Binding the ribosome maturation factor RimM poses a problem of mixed chemistry. The site combines nonpolar and aromatic side chains, which favor burial, with charged groups and backbone edges, which need water or a hydrogen-bonding partner. A binder must cover the first kind without stranding the second.

The target sequence is: MADDLGSADKLVRLGRIAGPHGVRGWIKVRSDTEPPEAILQYQPWLVGPDRREMRVADVAPKGRSLRIALEGIDDRNAAEALVGADIAVPRDRLPPLPQDRYYWADLVGCTVVTADERVLGEVVEMIETGANDVMRVRGDRERLVPFVPEIYVSSVDLEARRVEVNWDPEF

The starting design, a 64-residue minibinder with three helices, is: MTFQEKLPVLKEQLERAKSKFHAQAVIDIIRPIVLYGKLTPKESLQAMRFFLKSMRKYEELAAQ

Predicted starting complex, target first:
Amino acid sequence: MADDLGSADKLVRLGRIAGPHGVRGWIKVRSDTEPPEAILQYQPWLVGPDRREMRVADVAPKGRSLRIALEGIDDRNAAEALVGADIAVPRDRLPPLPQDRYYWADLVGCTVVTADERVLGEVVEMIETGANDVMRVRGDRERLVPFVPEIYVSSVDLEARRVEVNWDPEF
Amino acid sequence: MTFQEKLPVLKEQLERAKSKFHAQAVIDIIRPIVLYGKLTPKESLQAMRFFLKSMRKYEELAAQ
């Protein structure tokens, strides 16, 4: 039997547990990501040589270090047992692909509809987040819909002033 | 749209989430705000906590 051990060996170290913080199991994390908070997006973490899966339960206000609570770590002794452990995730967490482009002026004013022809409202604003743009859709209530073709946006018809979205009308 | 205006909308959307697809849509909006947003320290904490809540909601819905 040919063993494929490559996936288990394709881990990327994102930081390490630098110390306990307080007496209730909180820890200090040295993050190697930029910005340091990006480490939060790669959960669950694989912690230490045993690759223990762990999830972040809470974070403290920003200070000189990233301080977090891990699920299941409730006292200082448990936190101290983790000190020195690396935080890693599988490499196959891929960066986003380049997105298709539309001018914001072309999208504002379009009617937003679902695949079953239910009207959600009108695009009244495009919001820049540093990643994908977000449509502010004004209808019976405000909705924020990420402008991500194929995932959240199934088609754009600028002549008809119409954007079709993969969205449940009740959402 | 300011962060203070975005957060109530995102909270309502997360409350309405009935599937992992819904929760993922909220995550896709809040994550870049946490990472790249020009937020006050108070807003940054609020955003980070909401991001954690959104990911927990995703996991709960994905398990069903």

Each variant carries one new mutation and is compared with the reference, the best design up to that point. All structures and changes in binding described here are computed, not measured at the bench.

## Leu35 to phenylalanine

The L35F variant is predicted to be neither a better nor a worse binder than the reference. Leu35, in the binder's second helix, rests against the target's Ala38, whereas the larger phenylalanine finds no lasting partner. Minor contacts come and go elsewhere, and the touch on Ala38 seems dispensable. Leucine stays.

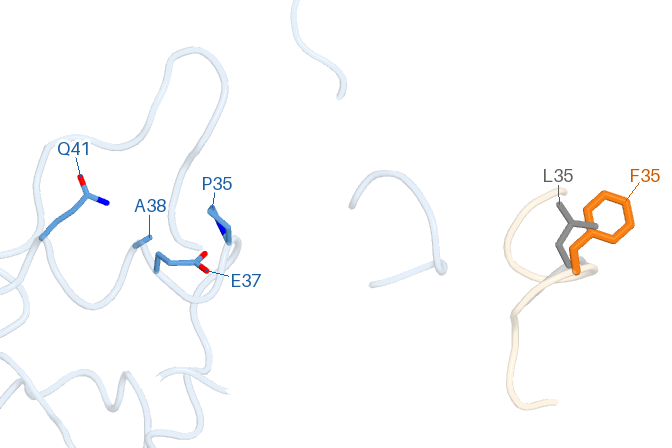
L35F near target residues Glu37, Ala38 and Gln41, with the old side chain gray, the new one orange and the target's residues blue. In every panel, a dashed line is a polar contact in that particular model; only those that persist from model to model count as bonds in the text.

## Leu45 to tryptophan

With L45W in place, the binder matches the reference in the prediction. Both side chains reach from the third helix to the target's Val59 and Pro61, and tryptophan adds a hydrogen bond to the Val59 backbone. Such a bond may merely replace one to water. The mutation is not kept.

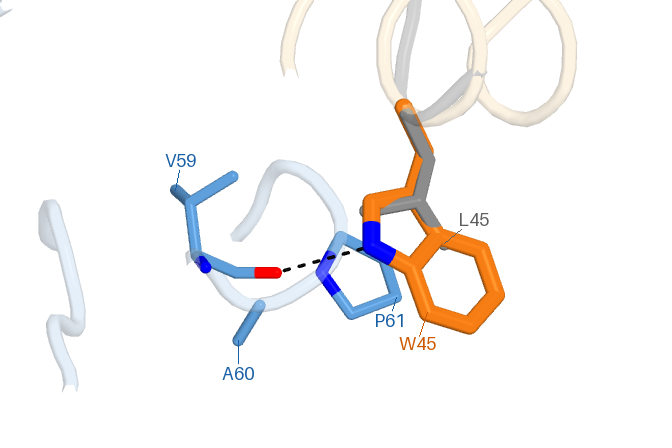
L45W beside target residues Val59, Ala60 and Pro61.

## His22 to asparagine

With H22N, the binder is predicted to bind the target more tightly. His22, in the second helix, lies against the target's Asp168 and Phe171. Asparagine retains the Phe171 contact and hydrogen-bonds to Asp168, while the binder's Gln13 gains contact with the target's Arg143. A compact amide plausibly suits this acidic, partly aromatic spot better than a ring. This variant becomes the reference.

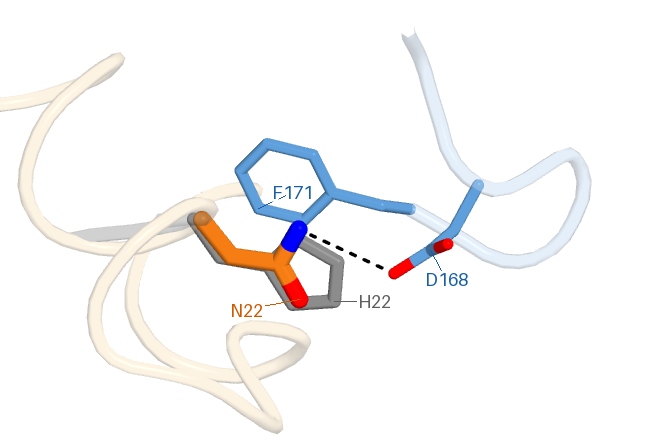
H22N beside target residues Asp168 and Phe171.

## Phe21 to lysine

With F21K, predicted binding comes out weaker than for the reference. The phenylalanine ring, on the second helix, sits against the target's Tyr152 and Asn166. Lysine only grazes these two and Ile151, probably because a flexible, charged chain cannot replace a flat nonpolar face. A salt bridge gained between the binder's Arg56 and the target's Glu71 does not compensate, and Phe21 is retained.

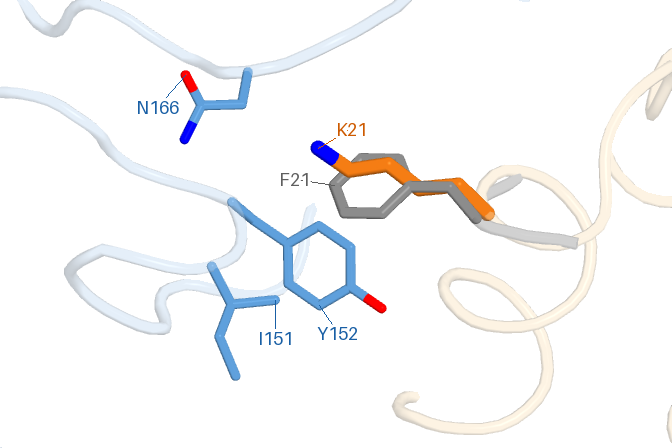
F21K near target residues Ile151, Tyr152 and Asn166.

## Lys6 to methionine

Introducing K6M into the binder greatly raises its predicted affinity. From the first helix, Lys6 makes only glancing contact with the target's Ile127 and Leu144. Methionine settles onto both, although the binder's Met1 gives up its own contact with Leu144. The likely advantage is that methionine has similar reach but no charge to strip of water, so it can cover this hydrophobic strand surface. The reference now carries H22N and K6M.

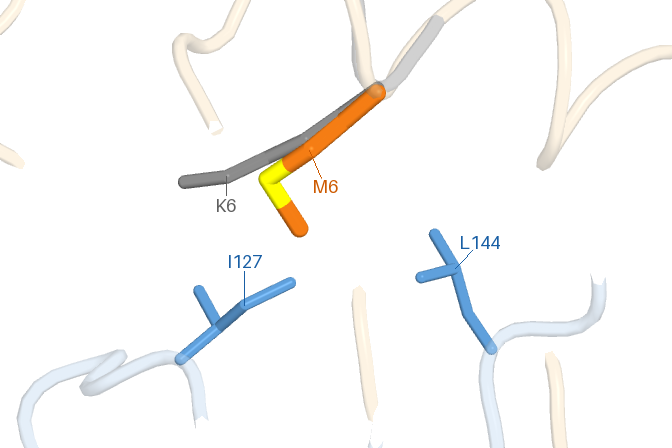
K6M beside target residues Ile127 and Leu144.

## Asn22 to glutamine

Predicted affinity after N22Q stands below that of the reference. Both amides touch the target's Phe171, and neither holds a steady bond to Asp168 in this background. The extra methylene may fit less comfortably, but the contacts do not account for the decline. Asparagine stays.

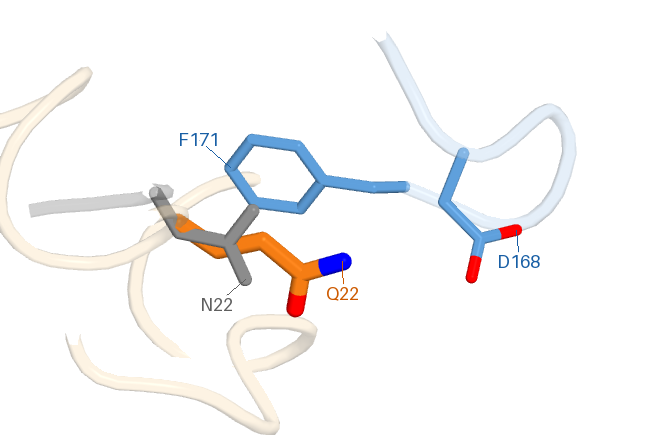
N22Q beside target residues Asp168 and Phe171.

## Phe51 to leucine

The F51L variant looks, by computation, about as good a binder as the reference. Phe51, in the third helix, lies on the target's Leu40 and Gln41, and the smaller leucine loses steady contact with both. That this carries no evident cost suggests the patch contributes little. The reference is unchanged.

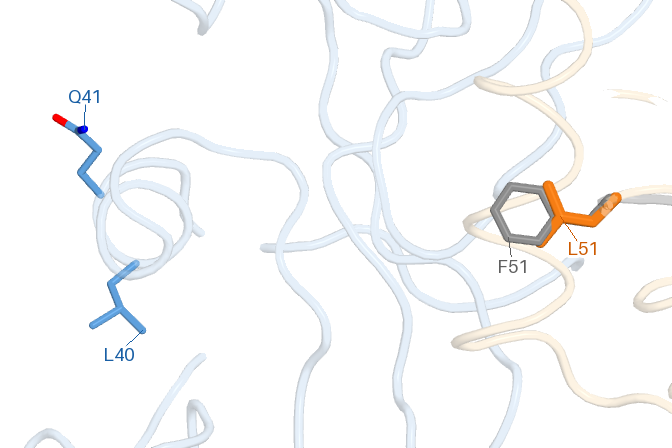
F51L near target residues Leu40 and Gln41.

## Lys11 to glutamate

With K11E in place, the binder is expected to perform on a par with the reference. Neither side chain at this first-helix position has a stable target contact, which probably explains why a charge reversal is tolerated. Elsewhere, binder residues Met1 and Asn22 recover their contacts with the target's Leu144 and Asp168, to no net benefit. Lysine remains.

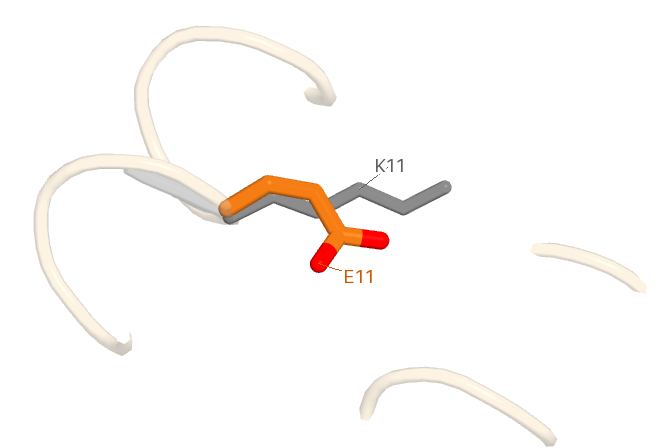
K11E, with no target residue close enough to be drawn.

## Val9 to threonine

With V9T, the modelled binder appears to hold the target less tightly. Val9, in the first helix, sits on the target's Glu142 and Leu144. Threonine keeps both contacts and adds Arg143. The two residues are nearly the same shape, so the likely fault is polarity: a hydroxyl replaces a methyl group near Leu144 and gains no hydrogen bond to the target. Valine is retained.

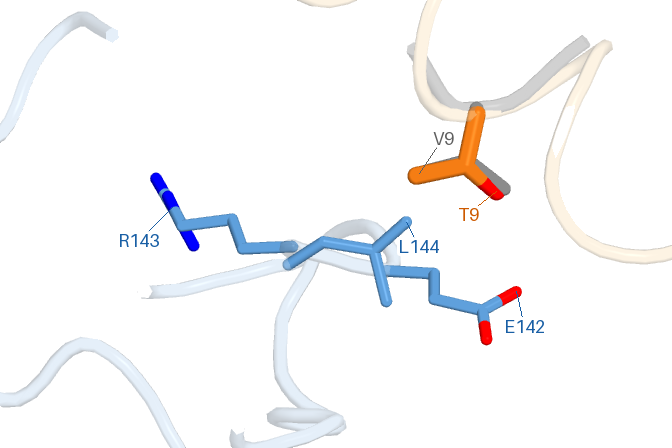
V9T against target residues Glu142, Arg143 and Leu144.

## Pro32 to leucine

With P32L, computed binding comes out far weaker than for the reference. Pro32, within the second helix, nestles against Thr129 and Ala131 in a target loop. The variant cannot be placed on the target with confidence, so its contacts are unknown. Leucine may be too bulky here, or the helix may need the bend that proline tends to impose. Proline stays.

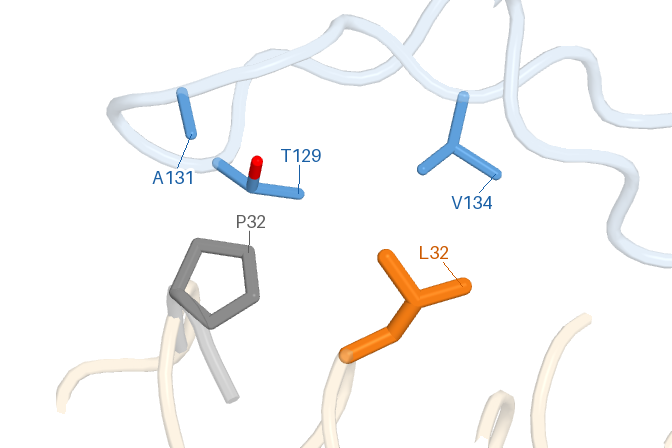
P32L, with the variant laid onto the earlier design's pose, near target residues Thr129, Ala131 and Val134.

## Glu12 to phenylalanine

Introducing E12F into the binder lowers its predicted affinity. Glu12, in the first helix, only brushes the target's Arg141, whereas phenylalanine lies against it. Aromatic rings can pair well with arginine, but here the closer contact may not repay the loss of a negative charge near a positive one. The mutation is discarded.

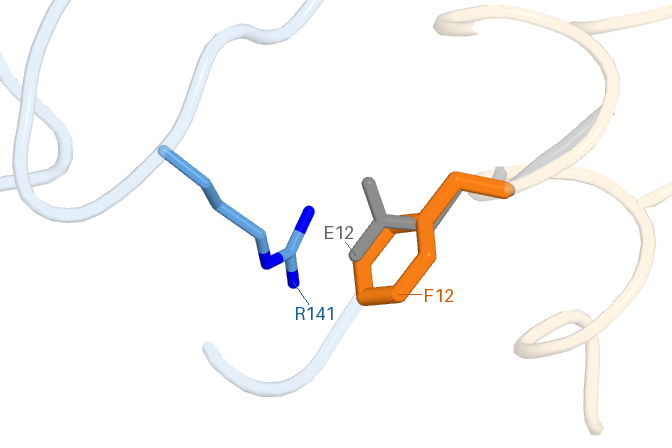
E12F beside target residue Arg141.

## Met48 to arginine

Computed affinity after M48R stands above that of the reference. Met48, in the third helix, touches the target's Glu37, Leu40 and Val59, while arginine has no steady partner. The binder's Met1 returns to the target's Leu144, but it also does so in variants that bring no improvement, so the contacts leave the gain unexplained. Possibly a charged residue discourages an unproductive third-helix contact. M48R joins H22N and K6M in the reference.

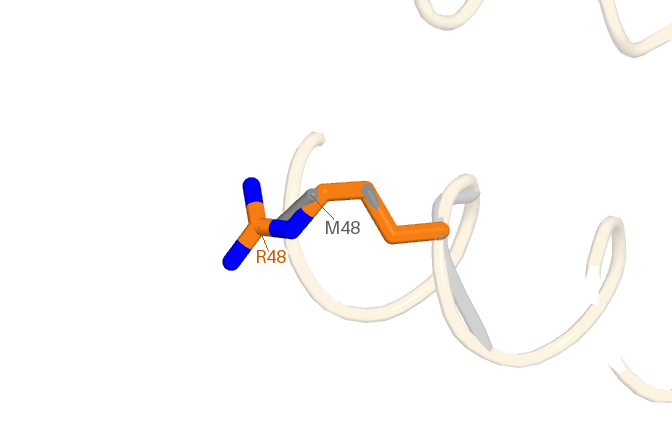
M48R, with the old binder laid onto the new pose and no target residue close enough to be drawn.

## Asn22 to glutamine, with Arg48 present

The N22Q variant now looks neither better nor worse than the reference in predicted binding. As before, either amide touches the target's Phe171. The earlier penalty does not recur, so any preference for the shorter side chain seems to depend on the background. Asparagine is kept.

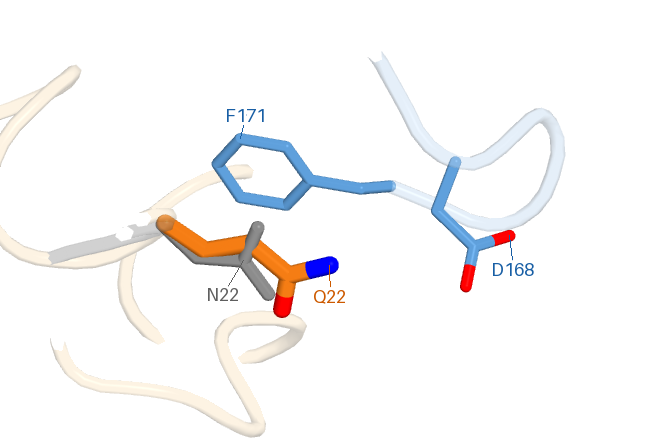
N22Q beside target residues Asp168 and Phe171, with the old binder laid onto the new pose.

## Arg16 to leucine

With R16L in place, the binder is predicted to match the reference. Arg16, in the first helix, hydrogen-bonds to the backbone of the target's Glu170 but also lies against the like-charged Arg141. Leucine keeps the Arg141 contact while removing both the bond and the repulsion, effects that might cancel. The reference stands.

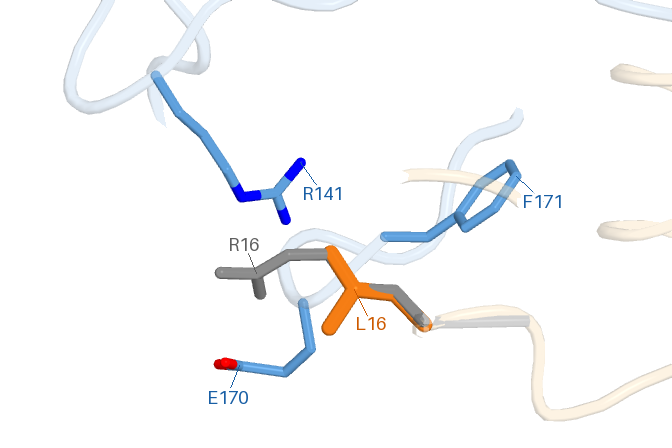
R16L near target residues Arg141, Glu170 and Phe171.

## Arg16 to lysine

With R16K, the modelled binder appears to bind just as tightly. Lysine loses the bond to the target's Glu170 yet keeps a positive charge against Arg141. If the leucine result reflected two strong effects cancelling, lysine should fare worse. Since it does not, both effects are probably small. Arginine remains.

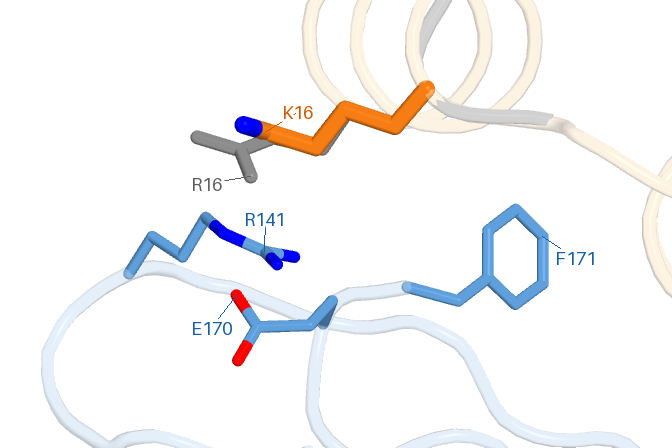
R16K near target residues Arg141, Glu170 and Phe171.

## Ala25 to tryptophan

With A25W, predicted binding comes out much weaker than for the reference. Ala25, in the second helix, fits against the target's Tyr152 and Trp167, and its backbone hydrogen-bonds to Tyr152. Tryptophan also reaches the target's Val145, Pro146, Asn166 and Phe171, but the hydrogen bond is lost. The added contacts probably reflect crowding, with the large ring preventing the helix from seating closely. Alanine is retained.

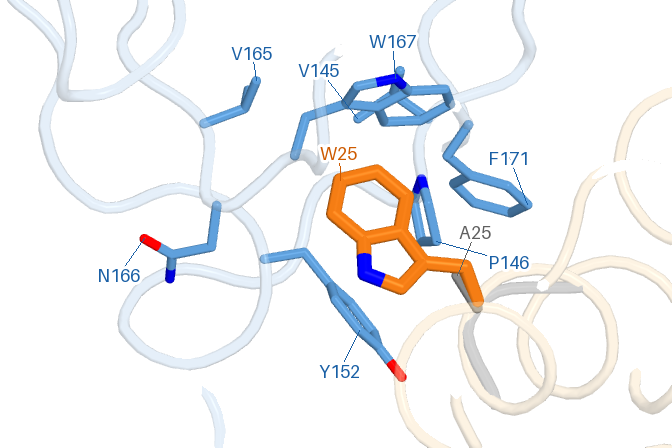
A25W among target residues Pro146, Tyr152, Trp167 and Phe171, with the old binder laid onto the new pose.

## Leu10 to glutamate

Introducing L10E into the binder sharply lowers its predicted affinity. Leu10, in the first helix, rests on the target's Leu144, whereas glutamate makes no lasting contact. The binder shifts position, and its Gln13 loses touch with the target's Arg143. A carboxylate is costly to bury against leucine, which likely unsettles this part of the interface. The mutation is not adopted.

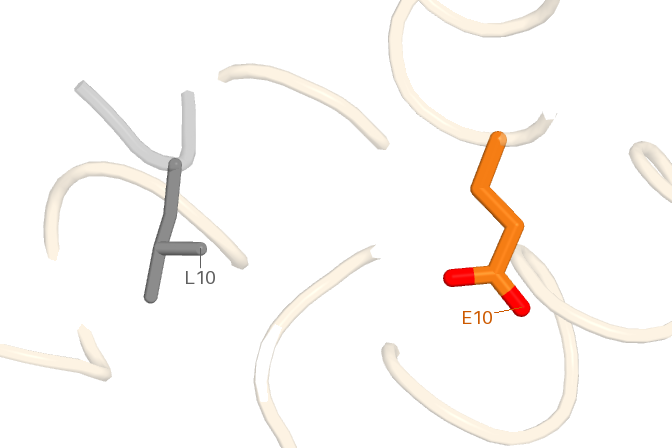
L10E, with the old binder laid onto the new pose and no target residue close enough to be drawn.

## What the predictions favor

The best design carries K6M, H22N and M48R. It is predicted to bind far better than the starting design, and its interface is modelled with confidence.

Its sequence is: MTFQEMLPVLKEQLERAKSKFNAQAVIDIIRPIVLYGKLTPKESLQARRFFLKSMRKYEELAAQ

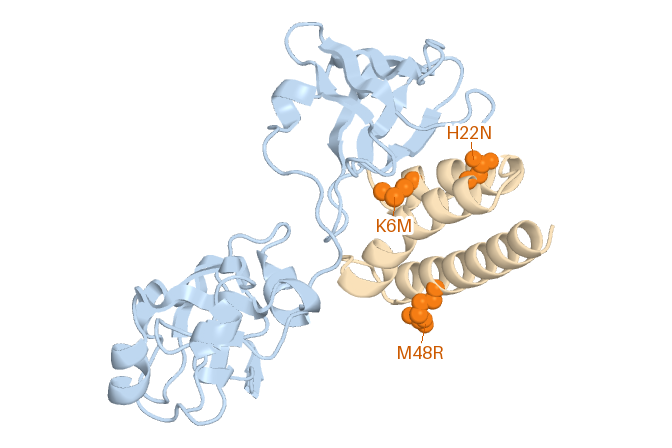
The whole final complex, with the target pale blue, the binder pale orange and the side chains that differ from the start shown as orange spheres.

The first two helices carry the modelled interface, and the third ends with no steady target contact. On the first helix, the predictions favor nonpolar side chains at positions 6, 9 and 10, covering the target's Ile127 and Leu144. The binder's Met1 and Ile29 also meet this surface, and its Gln13 hydrogen-bonds to the Leu144 backbone, though these three are untested. At the polar rim, glutamate is preferred to phenylalanine at position 12, while positions 11 and 16 tolerate changes of charge.

On the second helix, the predictions favor a ring at position 21 against the target's Tyr152, a small amide at 22 beside Asp168 and Phe171, alanine at 25 against Tyr152 and Trp167, and proline at 32 against the Thr129 loop. On the third, arginine is preferred to methionine at 48, for uncertain reasons. The changes to avoid are charge or polarity against the target's Leu144, loss of the ring at 21, and added bulk at 25 or 32, where the binder already fits closely.